Target: DUF3219 domain-containing protein from Bacillaceae

Target sequence: MNIYINDYLITAEEFESSQIYVAAEVKRLIKFSFKVKHEDYHDVTTLLYQNDFRVSVPDEQMNMEATIYNYSTSFTNLYEEGSVGDFYLMLIEK

Starting binder: NSSSMSEAEQELFNETYNEAMKRAGGDEKKKEFIRKHFERMEKVLKETGNFRLFLFFSNFPLQ

Predicted complex (target, then binder):
Amino acid sequence: MNIYINDYLITAEEFESSQIYVAAEVKRLIKFSFKVKHEDYHDVTTLLYQNDFRVSVPDEQMNMEATIYNYSTSFTNLYEEGSVGDFYLMLIEK
Amino acid sequence: NSSSMSEAEQELFNETYNEAMKRAGGDEKKKEFIRKHFERMEKVLKETGNFRLFLFFSNFPLQ
Repeated sequence: MNIYINDYLITAEEFESSQIYVAAEVKRLIKFSFKVKHEDYHDVTTLLYQNDFRVSVPDEQMNMEATIYNYSTSFTNLYEEGSVGDFYLMLIEK
Repeated sequence: NSSSMSEAEQELFNETYNEAMKRAGGDEKKKEFIRKHFERMEKVLKETGNFRLFLFFSNFPLQ
């Protein structure tokens, strides 16, 4: 599934959407996993440090502004040439 | 006069860089990758002020 975050394409392997209540509002929550290669590590981390995203998920007809709700990564040394890490990301609608 | 990183935050950033470089040992290609990575991170962190995210993404160290 393709997810665009600030026009950066992420090919998600697993995708789930849900809703939660925050301050008497219903906010959308998405969670997904994707792979990050050694050569992409700089661009991915630079993107994520923005923590202010325009998110588009065309297959779900979803467009929202979001921030990071939670994340995790596999323990992979992405400083090593040829490495591939697994990223898990949860974004919450602003 | 404005700064997006405090002195304490800058110190922690520099210490994290030094540790990553120590763990790279004599691998010059890995050292150059780490140097470029931390240079980029420093610019983004100063622009955004999102230093808390640094600790989460930079704790993906050499093992």

Every structure here is computed, and every binding outcome is a prediction drawn from a modeled interface, not a measurement.

## Mutant 1

What happens when the starting binder changes D to N at position 27 and F to P at position 60?

Prediction: Predicted affinity is about the same. Binder position 27 lies in a loop and position 60 in helix 3, but neither design docks reliably, so contacts offer no explanation. The starting binder remains the current lead.

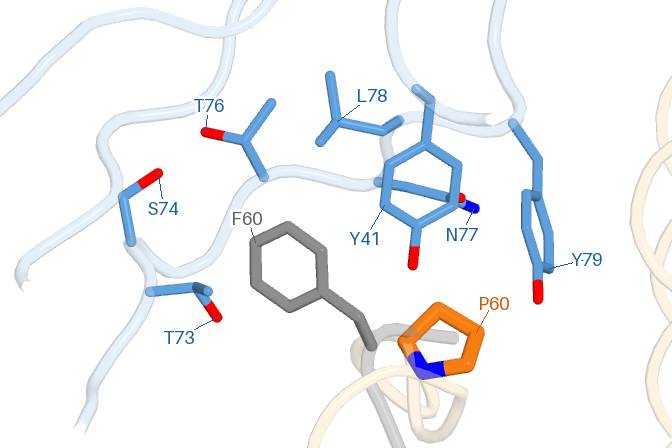
F to P at position 60 near target Y41, L78 and Y79, with the old side chain gray, the new one orange and target residues blue. Here and below, any dashes link polar atoms that lie close in one sampled model; some don't hold up in repeat predictions, and the text doesn't count them.

## Mutant 2

What does F to P at position 60 do alone?

Prediction: The mutation is predicted to be harmless, without helping. Proline often disrupts helices, but the binder's placement is uncertain with or without it. It is not kept.

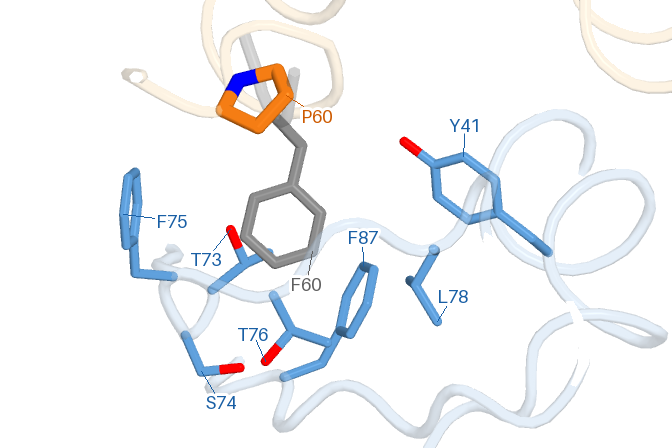
F to P at position 60, with target Y41, F75 and L78.

## Mutant 3

How does H to T at position 37 fare?

Prediction: The mutant is predicted to bind more weakly and is dropped. Threonine branches close to the backbone and may suit helix 2 poorly, though there are no dependable contacts to consult.

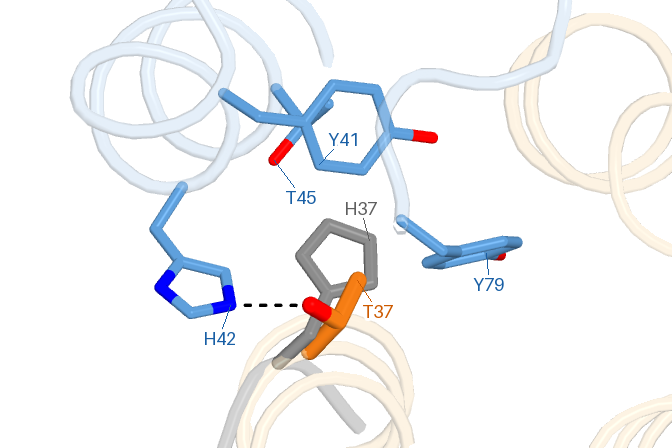
H to T at position 37, with target Y41, H42, T45 and Y79.

## Mutant 4

What follows from F to L at position 56?

Prediction: The mutant comes out about level in the prediction and is set aside. Trading this helix 3 ring for a smaller hydrophobic side chain leaves the binding geometry unresolved.

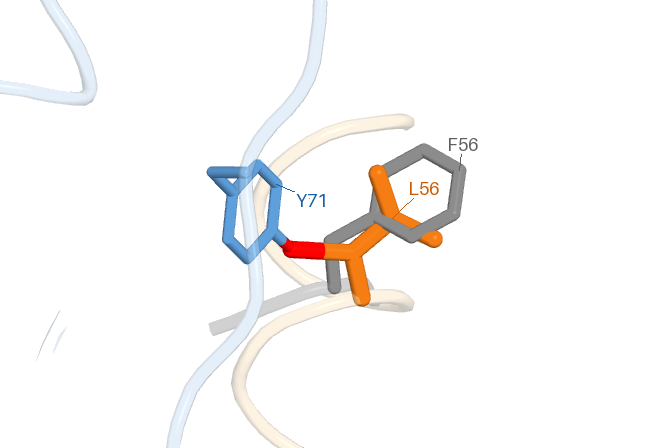
F to L at position 56, with target Y71.

## Mutant 5

What is the effect of V to L at position 44?

Prediction: Predicted affinity hardly moves. Leucine generally suits helices better than valine, but placing it here in helix 2 yields no settled complex. The current lead stands.

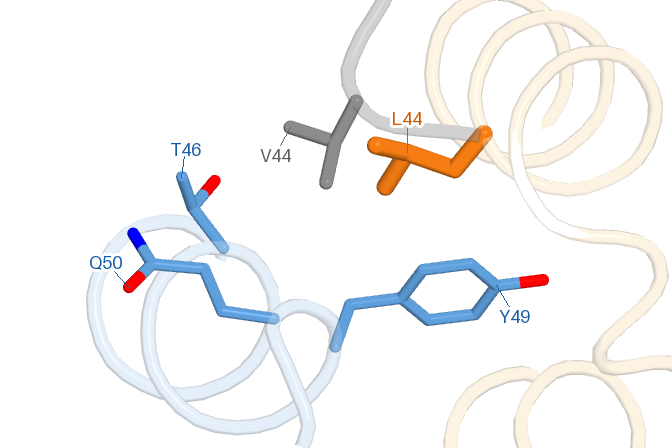
V to L at position 44, with target T46, Y49 and Q50.

## Mutant 6

What happens with F to P at position 60 plus P to F at position 61?

Prediction: This mutant is predicted to bind more tightly and becomes the current lead. The binder now docks convincingly: in helix 3, P60 rests against target L78, while F61 meets target Y41, L78 and Y79. Since P60 alone changes little, the likely explanation is that F61 supplies a ring for this hydrophobic patch, although it may need the neighboring proline.

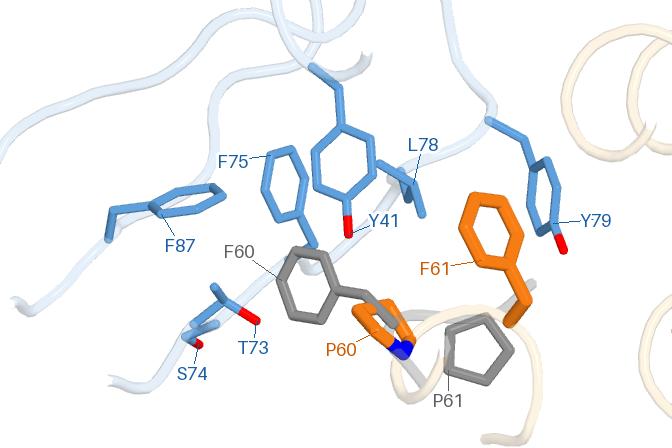
F to P at position 60 and P to F at position 61, with target Y41, L78 and Y79.

## Mutant 7

How do K to Y at position 30 and F to T at position 33 fare together?

Prediction: Predicted affinity is far lower, and both are discarded. In the current lead's helix 2, K30 lies against target Y79, and F33 nestles among target H38, Y41, H42, L78 and Y79. The mutant has no reliable placement. Threonine is probably too small to replace that ring, but neither mutation is tested alone.

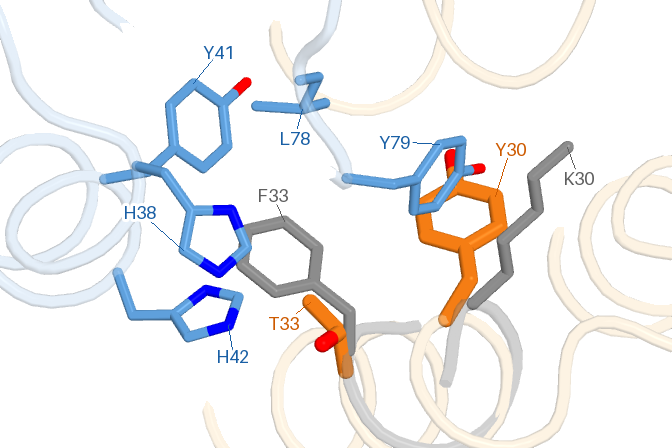
K to Y at position 30 and F to T at position 33, overlaid on the earlier design's pose, with target H38, Y41, H42, L78 and Y79.

## Mutant 8

What does F to L at position 56 do in the current lead?

Prediction: It is predicted to be roughly neutral and is not retained. Both side chains contact target Y71, suggesting that this contact does not require a binder ring.

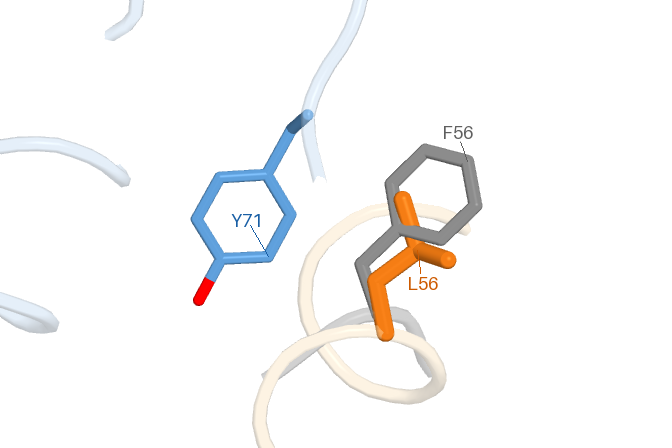
F to L at position 56, beside target Y71.

## Mutant 9

How does F to Y at position 57 compare?

Prediction: The mutant is predicted to bind about as tightly, and the current lead stays. Either helix 3 residue contacts target T45, L48 and Y49 and hydrogen-bonds through its backbone to target Y41. Tyrosine trades target Y71 for F87, so the site seems to accept either ring.

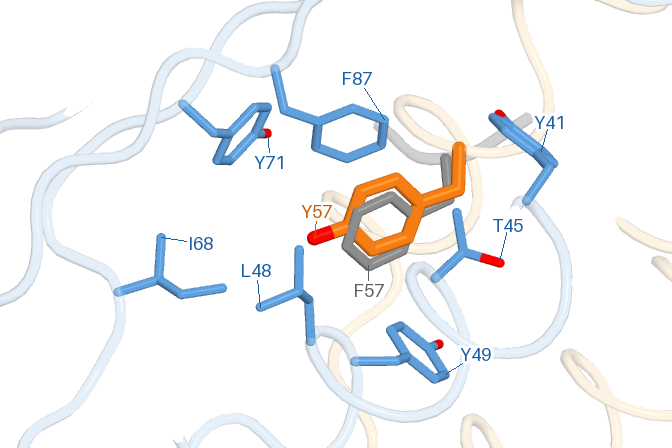
F to Y at position 57, with target T45, L48, Y49, Y71 and F87.

## Mutant 10

What comes of T to L at position 48?

Prediction: The mutant comes out behind in the prediction and is dropped. Binder T48, in helix 2, only grazes target Y49, yet with leucine the docking becomes uncertain. So slight a contact does not explain the loss.

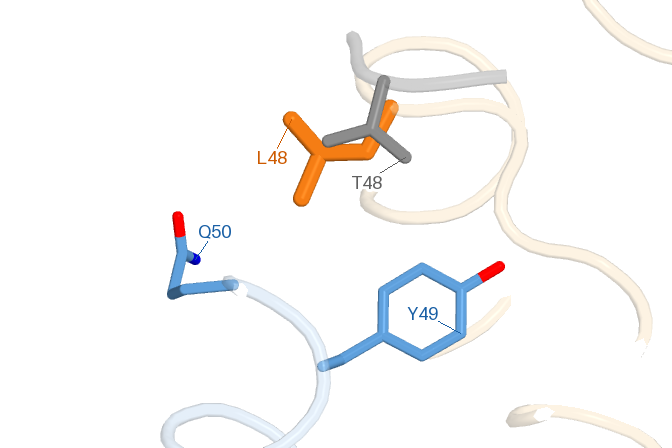
T to L at position 48, with target Y49 and Q50.

## Mutant 11

What happens with F to V at both positions 54 and 61?

Prediction: The pair is predicted to be very harmful and is rejected. In the current lead, F54 leans on target Y49 and F61 on target Y41, L78 and Y79; the mutant cannot be placed with confidence. Valines may lack the reach or unsettle helix 3, and their separate effects are unknown.

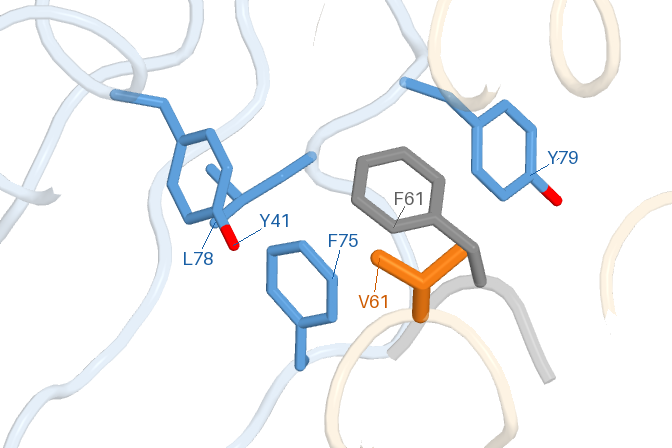
F to V at position 61, with target Y41, F75, L78 and Y79.

## Mutant 12

What is the effect of L to I at position 45 with F to L at position 54?

Prediction: Predicted affinity is higher, making this the current lead. Binder I45, in helix 2, keeps leucine's contact with target Y49. Where binder F54 presses against that tyrosine, L54 forms a backbone hydrogen bond to it, and binder loop residue F51 gains one too. The new side chains may let the backbone approach more closely, but neither earns the credit alone.

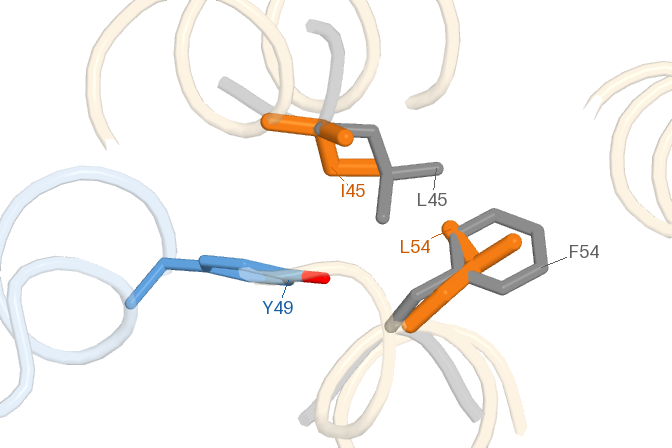
L to I at position 45 and F to L at position 54, with target Y49.

## Mutant 13

How do E to A at position 7 and K to R at position 30 fare?

Prediction: The mutant is predicted to bind more weakly, so neither is kept. Binder position 7, in helix 1, has no consistent target contact either way, and R30 touches target Y79 as K30 does. Binder N50 even gains a hydrogen bond to the backbone of target Q50. The contacts leave the decline unexplained.

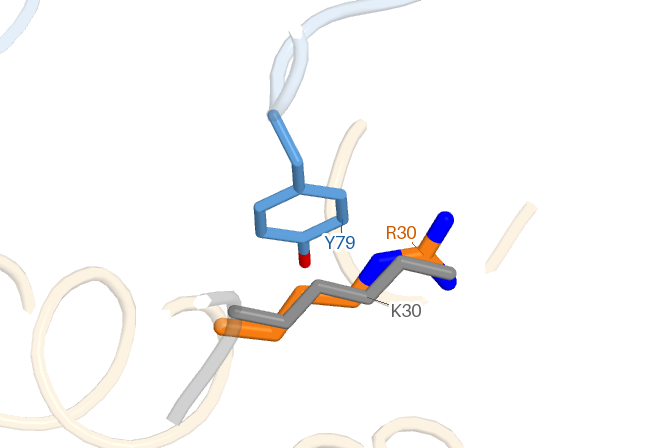
K to R at position 30, with target Y79.

## Mutant 14

What follows from K to F at position 30 and F to M at position 33?

Prediction: This pair comes out far behind in the prediction and is discarded. Binder K30's contact with target Y79 and F33's broad contacts give way to an uncertain placement. Flexible methionine may be a poor substitute for a flat ring, though losing K30 could also be responsible.

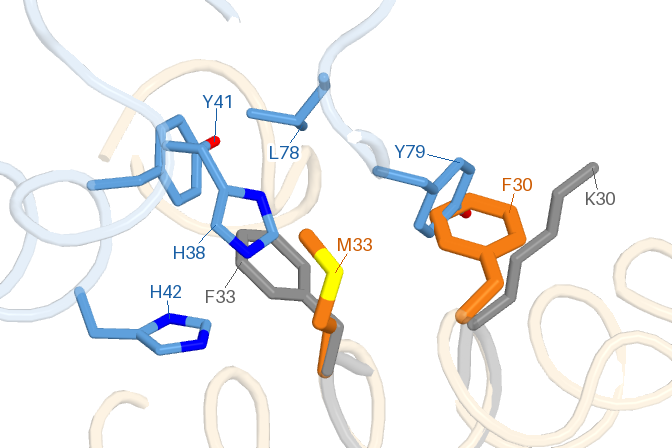
K to F at position 30 and F to M at position 33, overlaid on the earlier design's pose, with target H38, Y41, H42, L78 and Y79.

## Mutant 15

What comes of N to M at position 50 with F to V at position 57?

Prediction: Predicted affinity is much lower, and the current lead stands. Its loop residue N50 touches target Y49 and makes a backbone hydrogen bond to it, while F57 spans target T45, L48, Y49 and Y71. The mutant no longer docks reliably. Valine plausibly underfills that site, but the loop mutation may contribute.

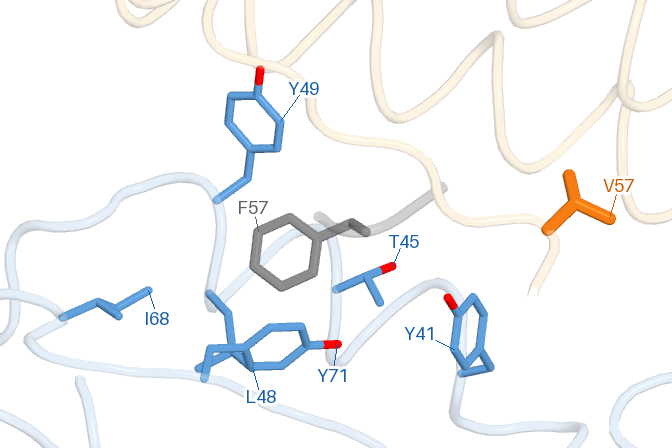
F to V at position 57, overlaid on the earlier design's pose, with target T45, L48, Y49 and Y71.

## Mutant 16

What does F to L at position 56 do alongside binder I45 and L54?

Prediction: The mutant is predicted to bind far more tightly and becomes the current lead. Leucine preserves the contact with target Y71, and the differences appear elsewhere. Binder R40 gains a hydrogen bond to target T46, binder V44 reaches target Q50, and binder F57 reaches target I68. Binder M41 loses target T45, and F57 loses its backbone hydrogen bond to target Y41. Because this mutation is neutral in mutants 4 and 8, the smaller side chain may allow a better fit only once I45, L54 or both are present.

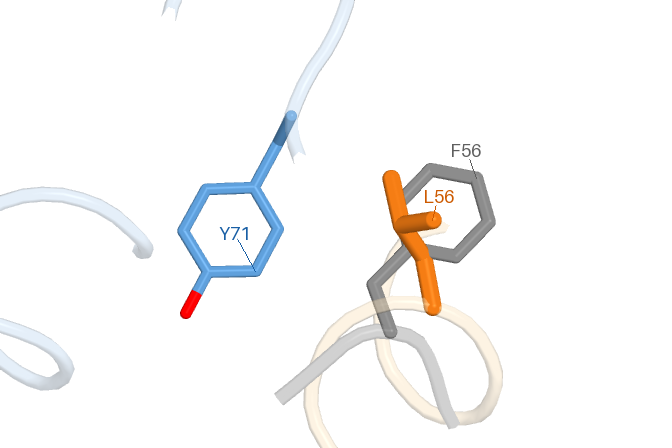
F to L at position 56, next to target Y71.

## What the predictions favor

Mutant 16 is the best design overall, carrying I45, L54, L56, P60 and F61.

Final sequence: NSSSMSEAEQELFNETYNEAMKRAGGDEKKKEFIRKHFERMEKVIKETGNFRLLLLFSNPFLQ

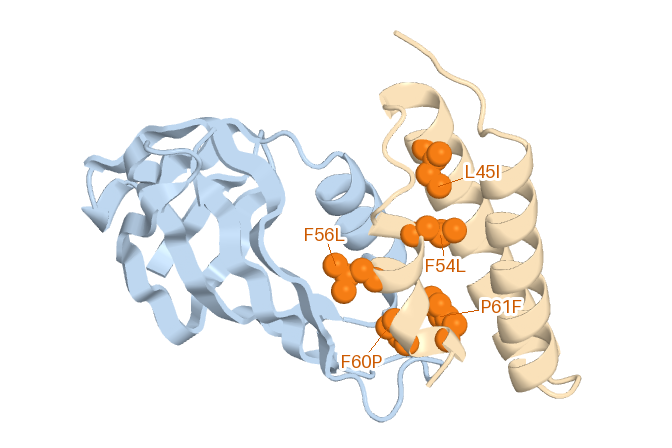
The final complex, with the target pale blue, the binder pale orange and side chains that differ from the start as orange spheres.

The predictions favor aromatic rings at binder positions 33 and 61, against target Y41, L78 and Y79, with lysine at position 30 nearby. Binder position 57 accepts F or Y against target T45, L48 and Y49. Around target Y49, the favored design places hydrophobic M41, V44, I45 and L53, plus backbone hydrogen bonds from N50, F51 and L54. Its R40 adds a salt bridge to target D43, though that position is never varied.

Leucine is favored at binder positions 54 and 56 when combined with I45. The predictions argue against T37, L48 and, on the evidence of paired mutations only, replacing K30 or removing the rings at binder positions 33, 57 and 61.